Scientist: The target is the ribonuclease P protein component from an Actinomycetota bacterium.

Target sequence: MAGLKKKDAWVKKDILFKAIYSEGSSVAGREIVLKYLFVGGEGRTKAGFSVAKRIGNAVVRNKIKRRLKNIIRAESHRIKKGYALVFICRTAVASRSFPETSAAVTGLLQRAGLLEDHK

Starting nanobody binder, numbered sequentially: QVQLVESGGGLVQPGGSLRLSCAASGIIFSLYIPGWYRQAPGKQRELVARSITDRIMLYADSVKGRFTISRDNDKSTVYLQMNSLKPEDTAVYYCNIQRVNKRTNRVTESWGQGTQVTVSS

Colleague: All structures and binding effects here are computed predictions, not laboratory measurements.

Scientist: The first variant changes the binder's valine 100 to phenylalanine, where CDR3 rests against target Phe38. What happens?

Colleague: Computed binding goes down, and no reliable pose emerges. The ring may be too bulky for the space beside Phe38.

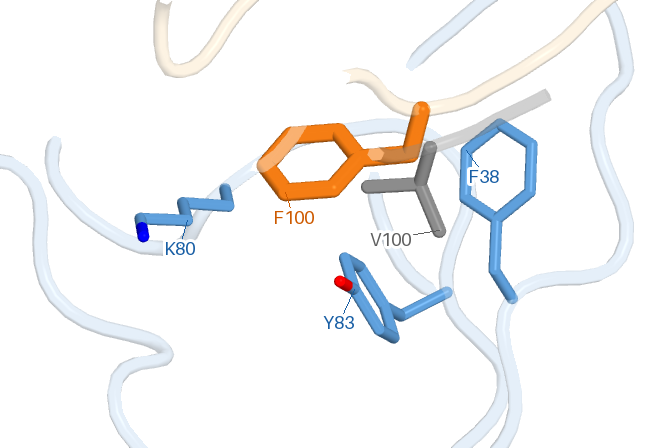
Valine 100 to phenylalanine near target Phe38, Lys80 and Tyr83, with the old side chain gray, the new orange and target residues blue. Only one of the repeated predictions is pictured each time, with dashes for its possible hydrogen bonds; the discussion ignores those that don't recur across predictions.

Scientist: What about isoleucine 33 to threonine in CDR1, with valine 107 to isoleucine in CDR3? Both original residues touch target Phe38, and Ile33 also meets target Val39.

Colleague: The pair lowers computed binding and leaves the pose uncertain. Added polarity or added bulk could disturb this hydrophobic patch.

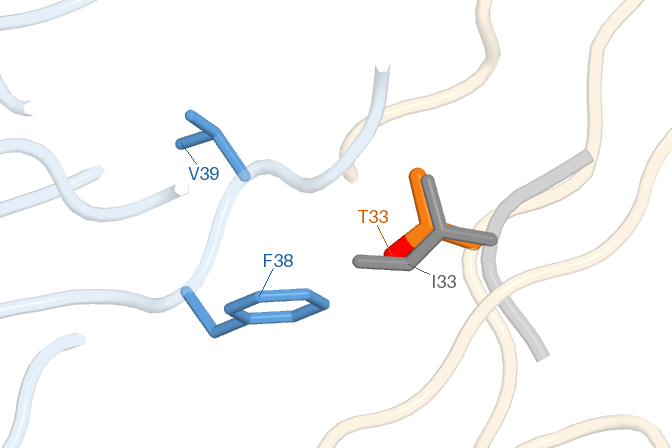
Isoleucine 33 to threonine beside target Phe38 and Val39.

Scientist: And asparagine 105 to serine? This CDR3 residue lies against target Lys80 and hydrogen-bonds to the target's Gly113 backbone.

Colleague: Computed binding holds about level, so the parent sequence stays. Serine keeps those contacts and adds a hydrogen bond to Lys80, suggesting another small polar residue fits in this pose.

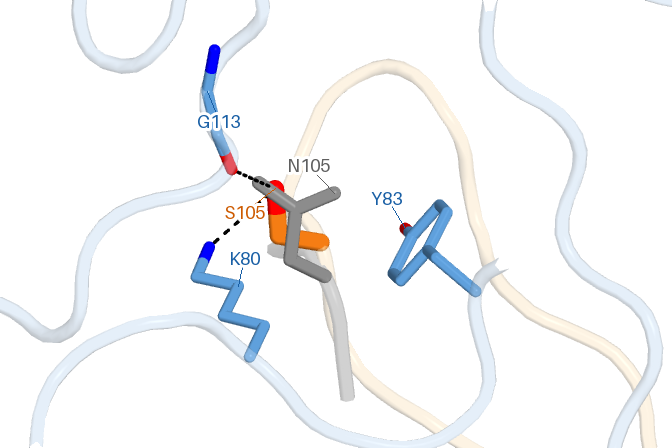
Asparagine 105 to serine with target Lys80, Tyr83 and Gly113.

Scientist: Suppose we change asparagine 105 to leucine and tyrosine 59 to glutamate, where the CDR2 backbone hydrogen-bonds to target Lys13?

Colleague: Down goes computed binding, with no dependable pose. Leucine's side chain cannot hydrogen-bond, but the new charge at 59 could equally be responsible.

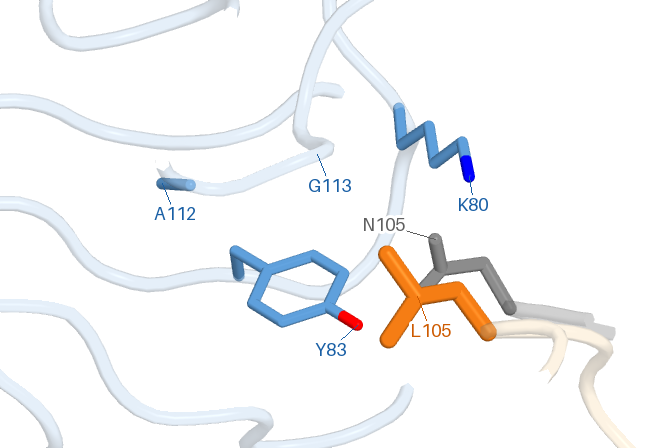
Asparagine 105 to leucine near target Lys80, Tyr83, Ala112 and Gly113.

Scientist: How does glutamine 98 to histidine fare? In CDR3, the glutamine hydrogen-bonds to the target's Gly41 backbone.

Colleague: Computed binding goes up, making this the parent sequence. His98 settles against target Phe38 and the pose shifts. Binder Tyr37 now bonds to the Gly41 backbone, binder Arg45 forms a salt bridge with target Glu42, and binder Ile52 reaches target Glu23. Binder Ile33 leaves target Phe38 and Val39, and binder Arg50 leaves target Gly40. Ring-to-ring packing may favor this arrangement.

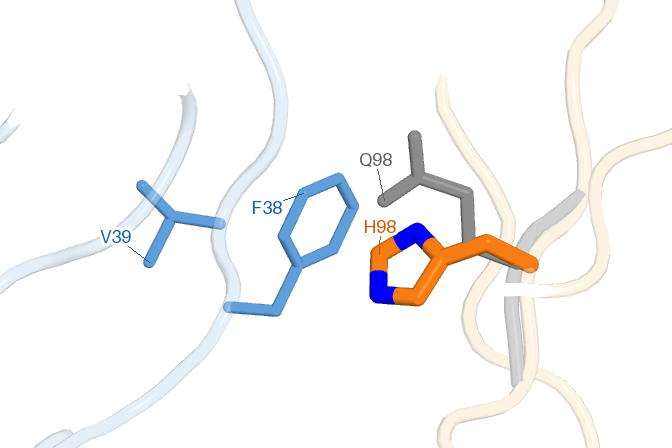
Glutamine 98 to histidine near target Phe38 and Val39, with the designs superposed.

Scientist: Arg106 in CDR3 has no lasting target contact. What does arginine 106 to glutamate do?

Colleague: Computed binding hardly moves, and the mutation is not kept. Glutamate makes no stable contact either, which may explain why reversing the charge matters little here.

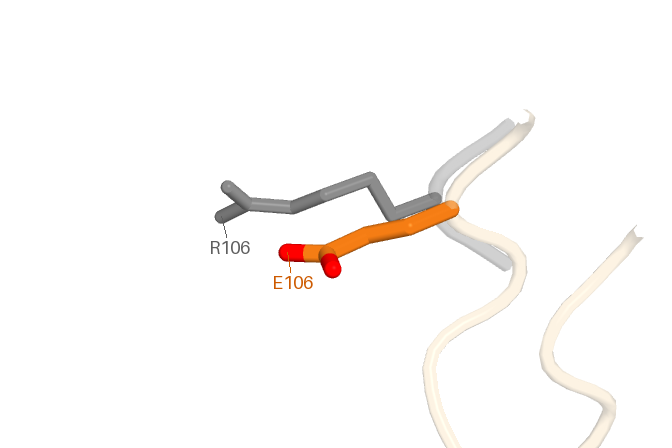
Arginine 106 to glutamate, with no target residue close enough to draw.

Scientist: And threonine 104 to glycine, in the same loop and likewise without a steady contact?

Colleague: Computed binding goes down sharply, and the pose becomes unreliable. Contacts don't explain this, though glycine's flexibility might unsettle the loop.

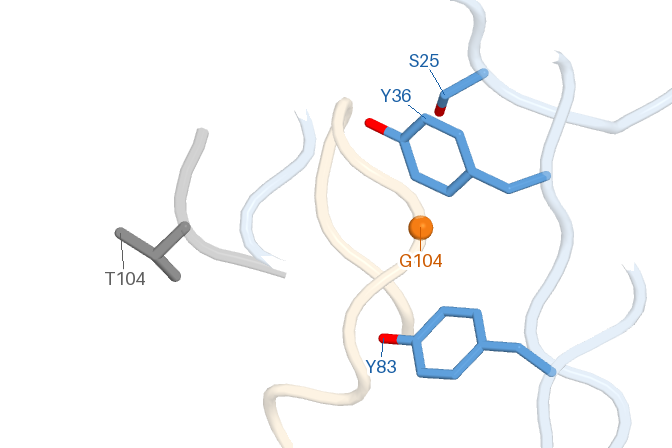
Threonine 104 to glycine on the parent's pose, near target Ser25, Tyr36 and Tyr83.

Scientist: In CDR2, Thr53 leans on Glu23 in a target helix. What about threonine 53 to histidine?

Colleague: That sends computed binding down. Histidine only grazes Glu23, perhaps because its ring cannot fit where threonine sits.

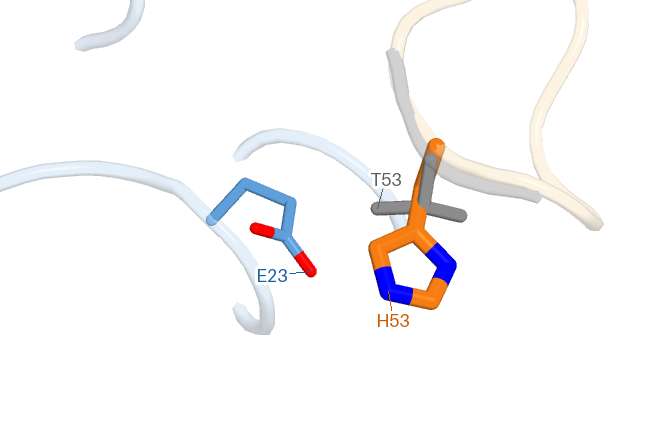
Threonine 53 to histidine beside target Glu23.

Scientist: Next is valine 100 to isoleucine with asparagine 105 to glycine. Val100 touches target Phe38. Asn105 now packs against target Tyr36 and hydrogen-bonds to target Tyr36, Tyr83 and Ala112.

Colleague: The result is a large drop in computed binding, with no convincing pose. Crowding at 100 or losing the polar side chain at 105 could each contribute.

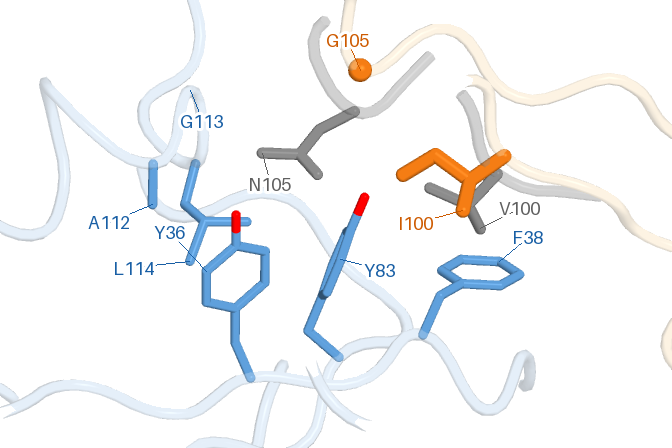
Asparagine 105 to glycine and valine 100 to isoleucine on the parent's pose, near target Tyr36, Phe38 and Tyr83.

Scientist: What if that same network meets asparagine 105 to tyrosine alone?

Colleague: Computed binding goes far down, and the binder has no trustworthy placement. Tyrosine is probably too large for the niche.

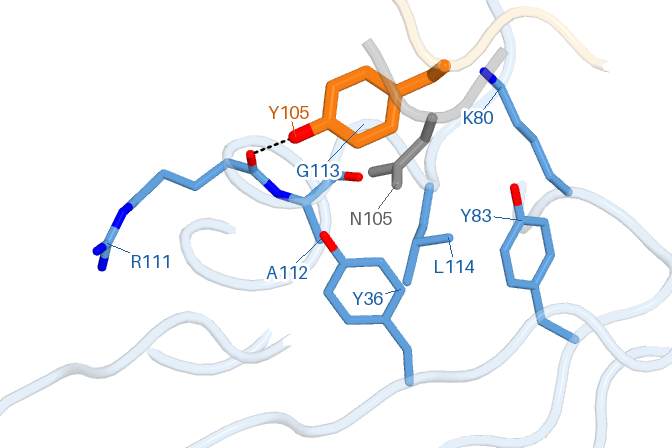
Asparagine 105 to tyrosine among target Tyr36, Lys80, Tyr83 and Ala112.

Scientist: And asparagine 105 to threonine?

Colleague: Computed binding goes down. Threonine keeps the backbone bond to target Tyr83 and bonds to target Lys80 and Gly113, but loses Tyr36 and Ala112. Its shorter, branched side chain may fit this pose less well.

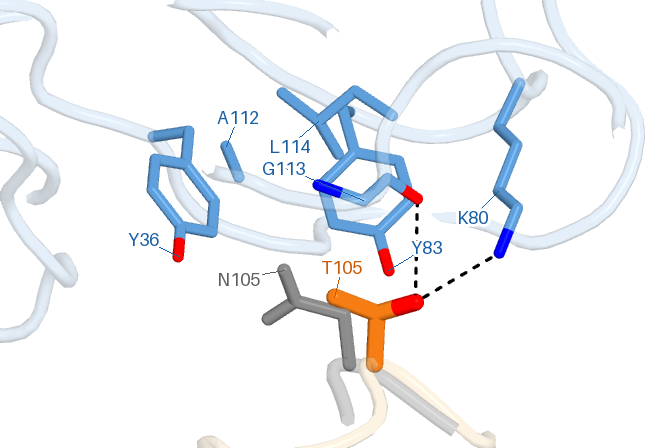
Asparagine 105 to threonine among target Tyr36, Lys80, Tyr83 and Gly113.

Scientist: Ile56 in CDR2 sits against the target's helical Ile15 and Ala19. How about isoleucine 56 to valine?

Colleague: Computed binding goes steeply down, leaving the pose in doubt. Valine is just one carbon smaller, so this hydrophobic contact may need isoleucine's full reach.

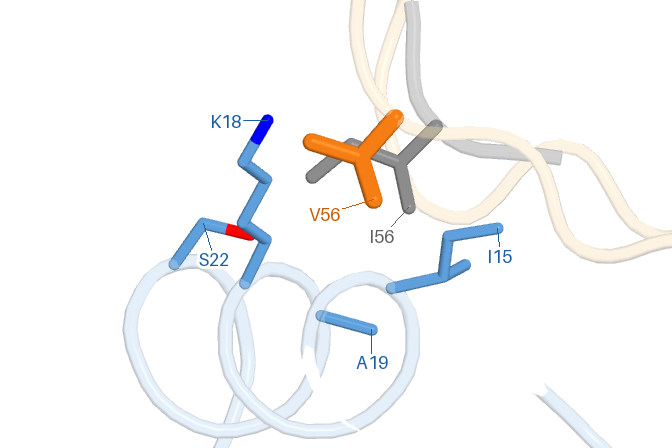
Isoleucine 56 to valine facing target Ile15, Lys18, Ala19 and Ser22.

Scientist: Back at the contact with target Glu23, what comes of threonine 53 to asparagine?

Colleague: Up goes computed binding, and this becomes the parent sequence. Asn53 still packs against Glu23 and also hydrogen-bonds to it. Its amide plausibly reaches the carboxylate better than threonine's hydroxyl or histidine's ring.

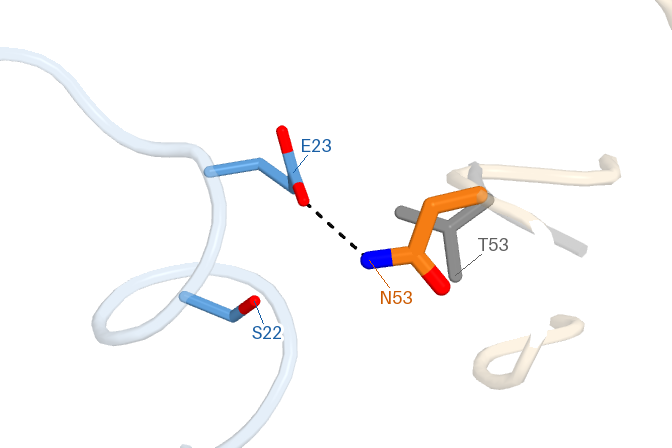
Threonine 53 to asparagine beside target Ser22 and Glu23.

Scientist: Consider histidine 98 to phenylalanine with threonine 104 to glycine. His98 lies on target Phe38, while Thr104 has no regular partner.

Colleague: Computed binding goes down heavily, without a credible pose. Gly104 alone has a similar effect in the earlier parent, so this says little about phenylalanine.

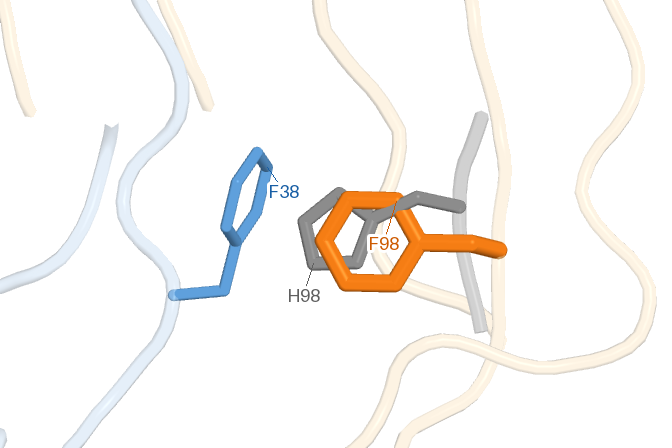
Histidine 98 to phenylalanine beside target Phe38.

Scientist: What about threonine 104 to glycine together with arginine 106 to glutamate? Neither old residue holds a target contact.

Colleague: Computed binding goes up, and both mutations join the parent sequence. Gly104's backbone hydrogen-bonds to target Tyr83, which Glu106 just brushes. Binder Arg103 gains backbone bonds to target Ser25 and Tyr36, plus a bond to the target's Arg111 backbone. Binder Val100 leaves target Phe38, and binder Asn105 stops packing against Tyr36.

Neither mutation helps singly, so together they may let the loop reshape. Those single variants lack Asn53, however, which could also matter.

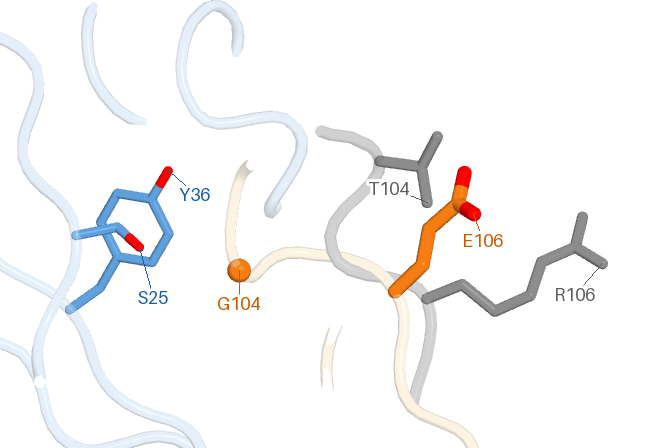
Threonine 104 to glycine and arginine 106 to glutamate near target Ser25 and Tyr36, with the designs superposed.

Scientist: Arg50 in CDR2 now hydrogen-bonds to the target's Val39 backbone. What follows from arginine 50 to serine?

Colleague: A large fall in computed binding. Serine makes no lasting contact, presumably being too short. Binder Ile56 also loses target Ile15, and the salt bridge from binder Asp61 to target Lys13 disappears. Binder Lys64 no longer sits near that like-charged lysine, but any relief seems insufficient.

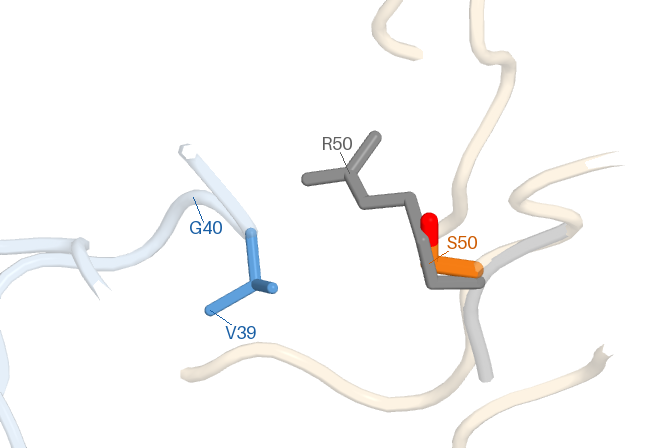
Arginine 50 to serine near target Val39 and Gly40.

Scientist: And isoleucine 52 to arginine with glutamate 106 to isoleucine? Ile52 in CDR2 nestles against target Ala19, Glu23 and Leu37, while Glu106 skims target Tyr83.

Colleague: Computed binding goes down markedly, and no pose is secure. Arginine may bury a charge in a largely hydrophobic spot, or Gly104 may depend on Glu106. This variant cannot separate the two.

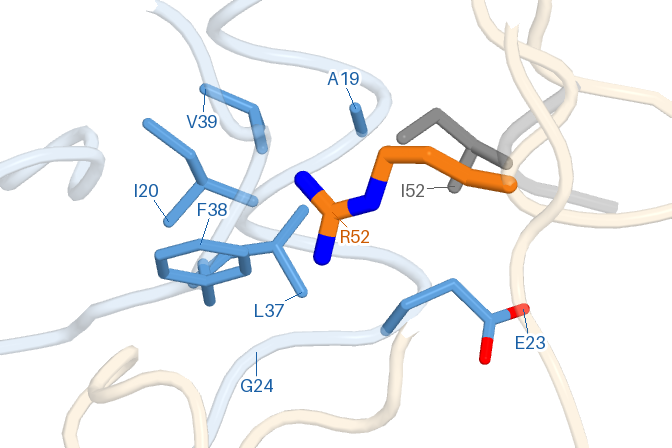
Isoleucine 52 to arginine on the parent's pose, near target Ala19, Glu23 and Leu37.

Scientist: Which design comes out best overall?

Colleague: The one carrying threonine 53 to asparagine, glutamine 98 to histidine, threonine 104 to glycine and arginine 106 to glutamate. Its computed binding is far above the start's, with moderate confidence in the interface.

Final sequence: QVQLVESGGGLVQPGGSLRLSCAASGIIFSLYIPGWYRQAPGKQRELVARSINDRIMLYADSVKGRFTISRDNDKSTVYLQMNSLKPEDTAVYYCNIHRVNKRGNEVTESWGQGTQVTVSS

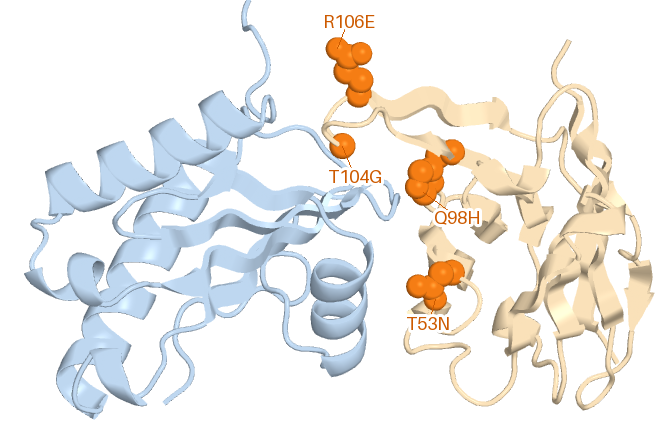
The final complex, with the target pale blue, the binder pale orange and the changed side chains as orange spheres.

Scientist: So what does this target want from a binder?

Colleague: The predictions favor hydrophobic side chains at binder positions 52, 56 and 58, covering the target helix around Ile15 and Ala19 and nearby Leu37 and Val39. Beside them, they favor Asn53 donating a hydrogen bond to target Glu23, and a long Arg50 reaching the target's Val39 backbone.

Target Phe38 is covered by binder His98, Val107 and Glu109. Binder residues 103 to 105 hydrogen-bond, largely through their backbone, around target Tyr36 and Tyr83, with asparagine preferred at 105 and Gly104 favored only alongside Glu106. In the framework, binder Tyr37 bonds to target Gly41, while binder Arg45 and Asp61 pair with target Glu42 and Lys13.

The predictions argue against rings at binder positions 53, 100 and 105, shortening Ile56 or Arg50, and introducing Gly104 alone.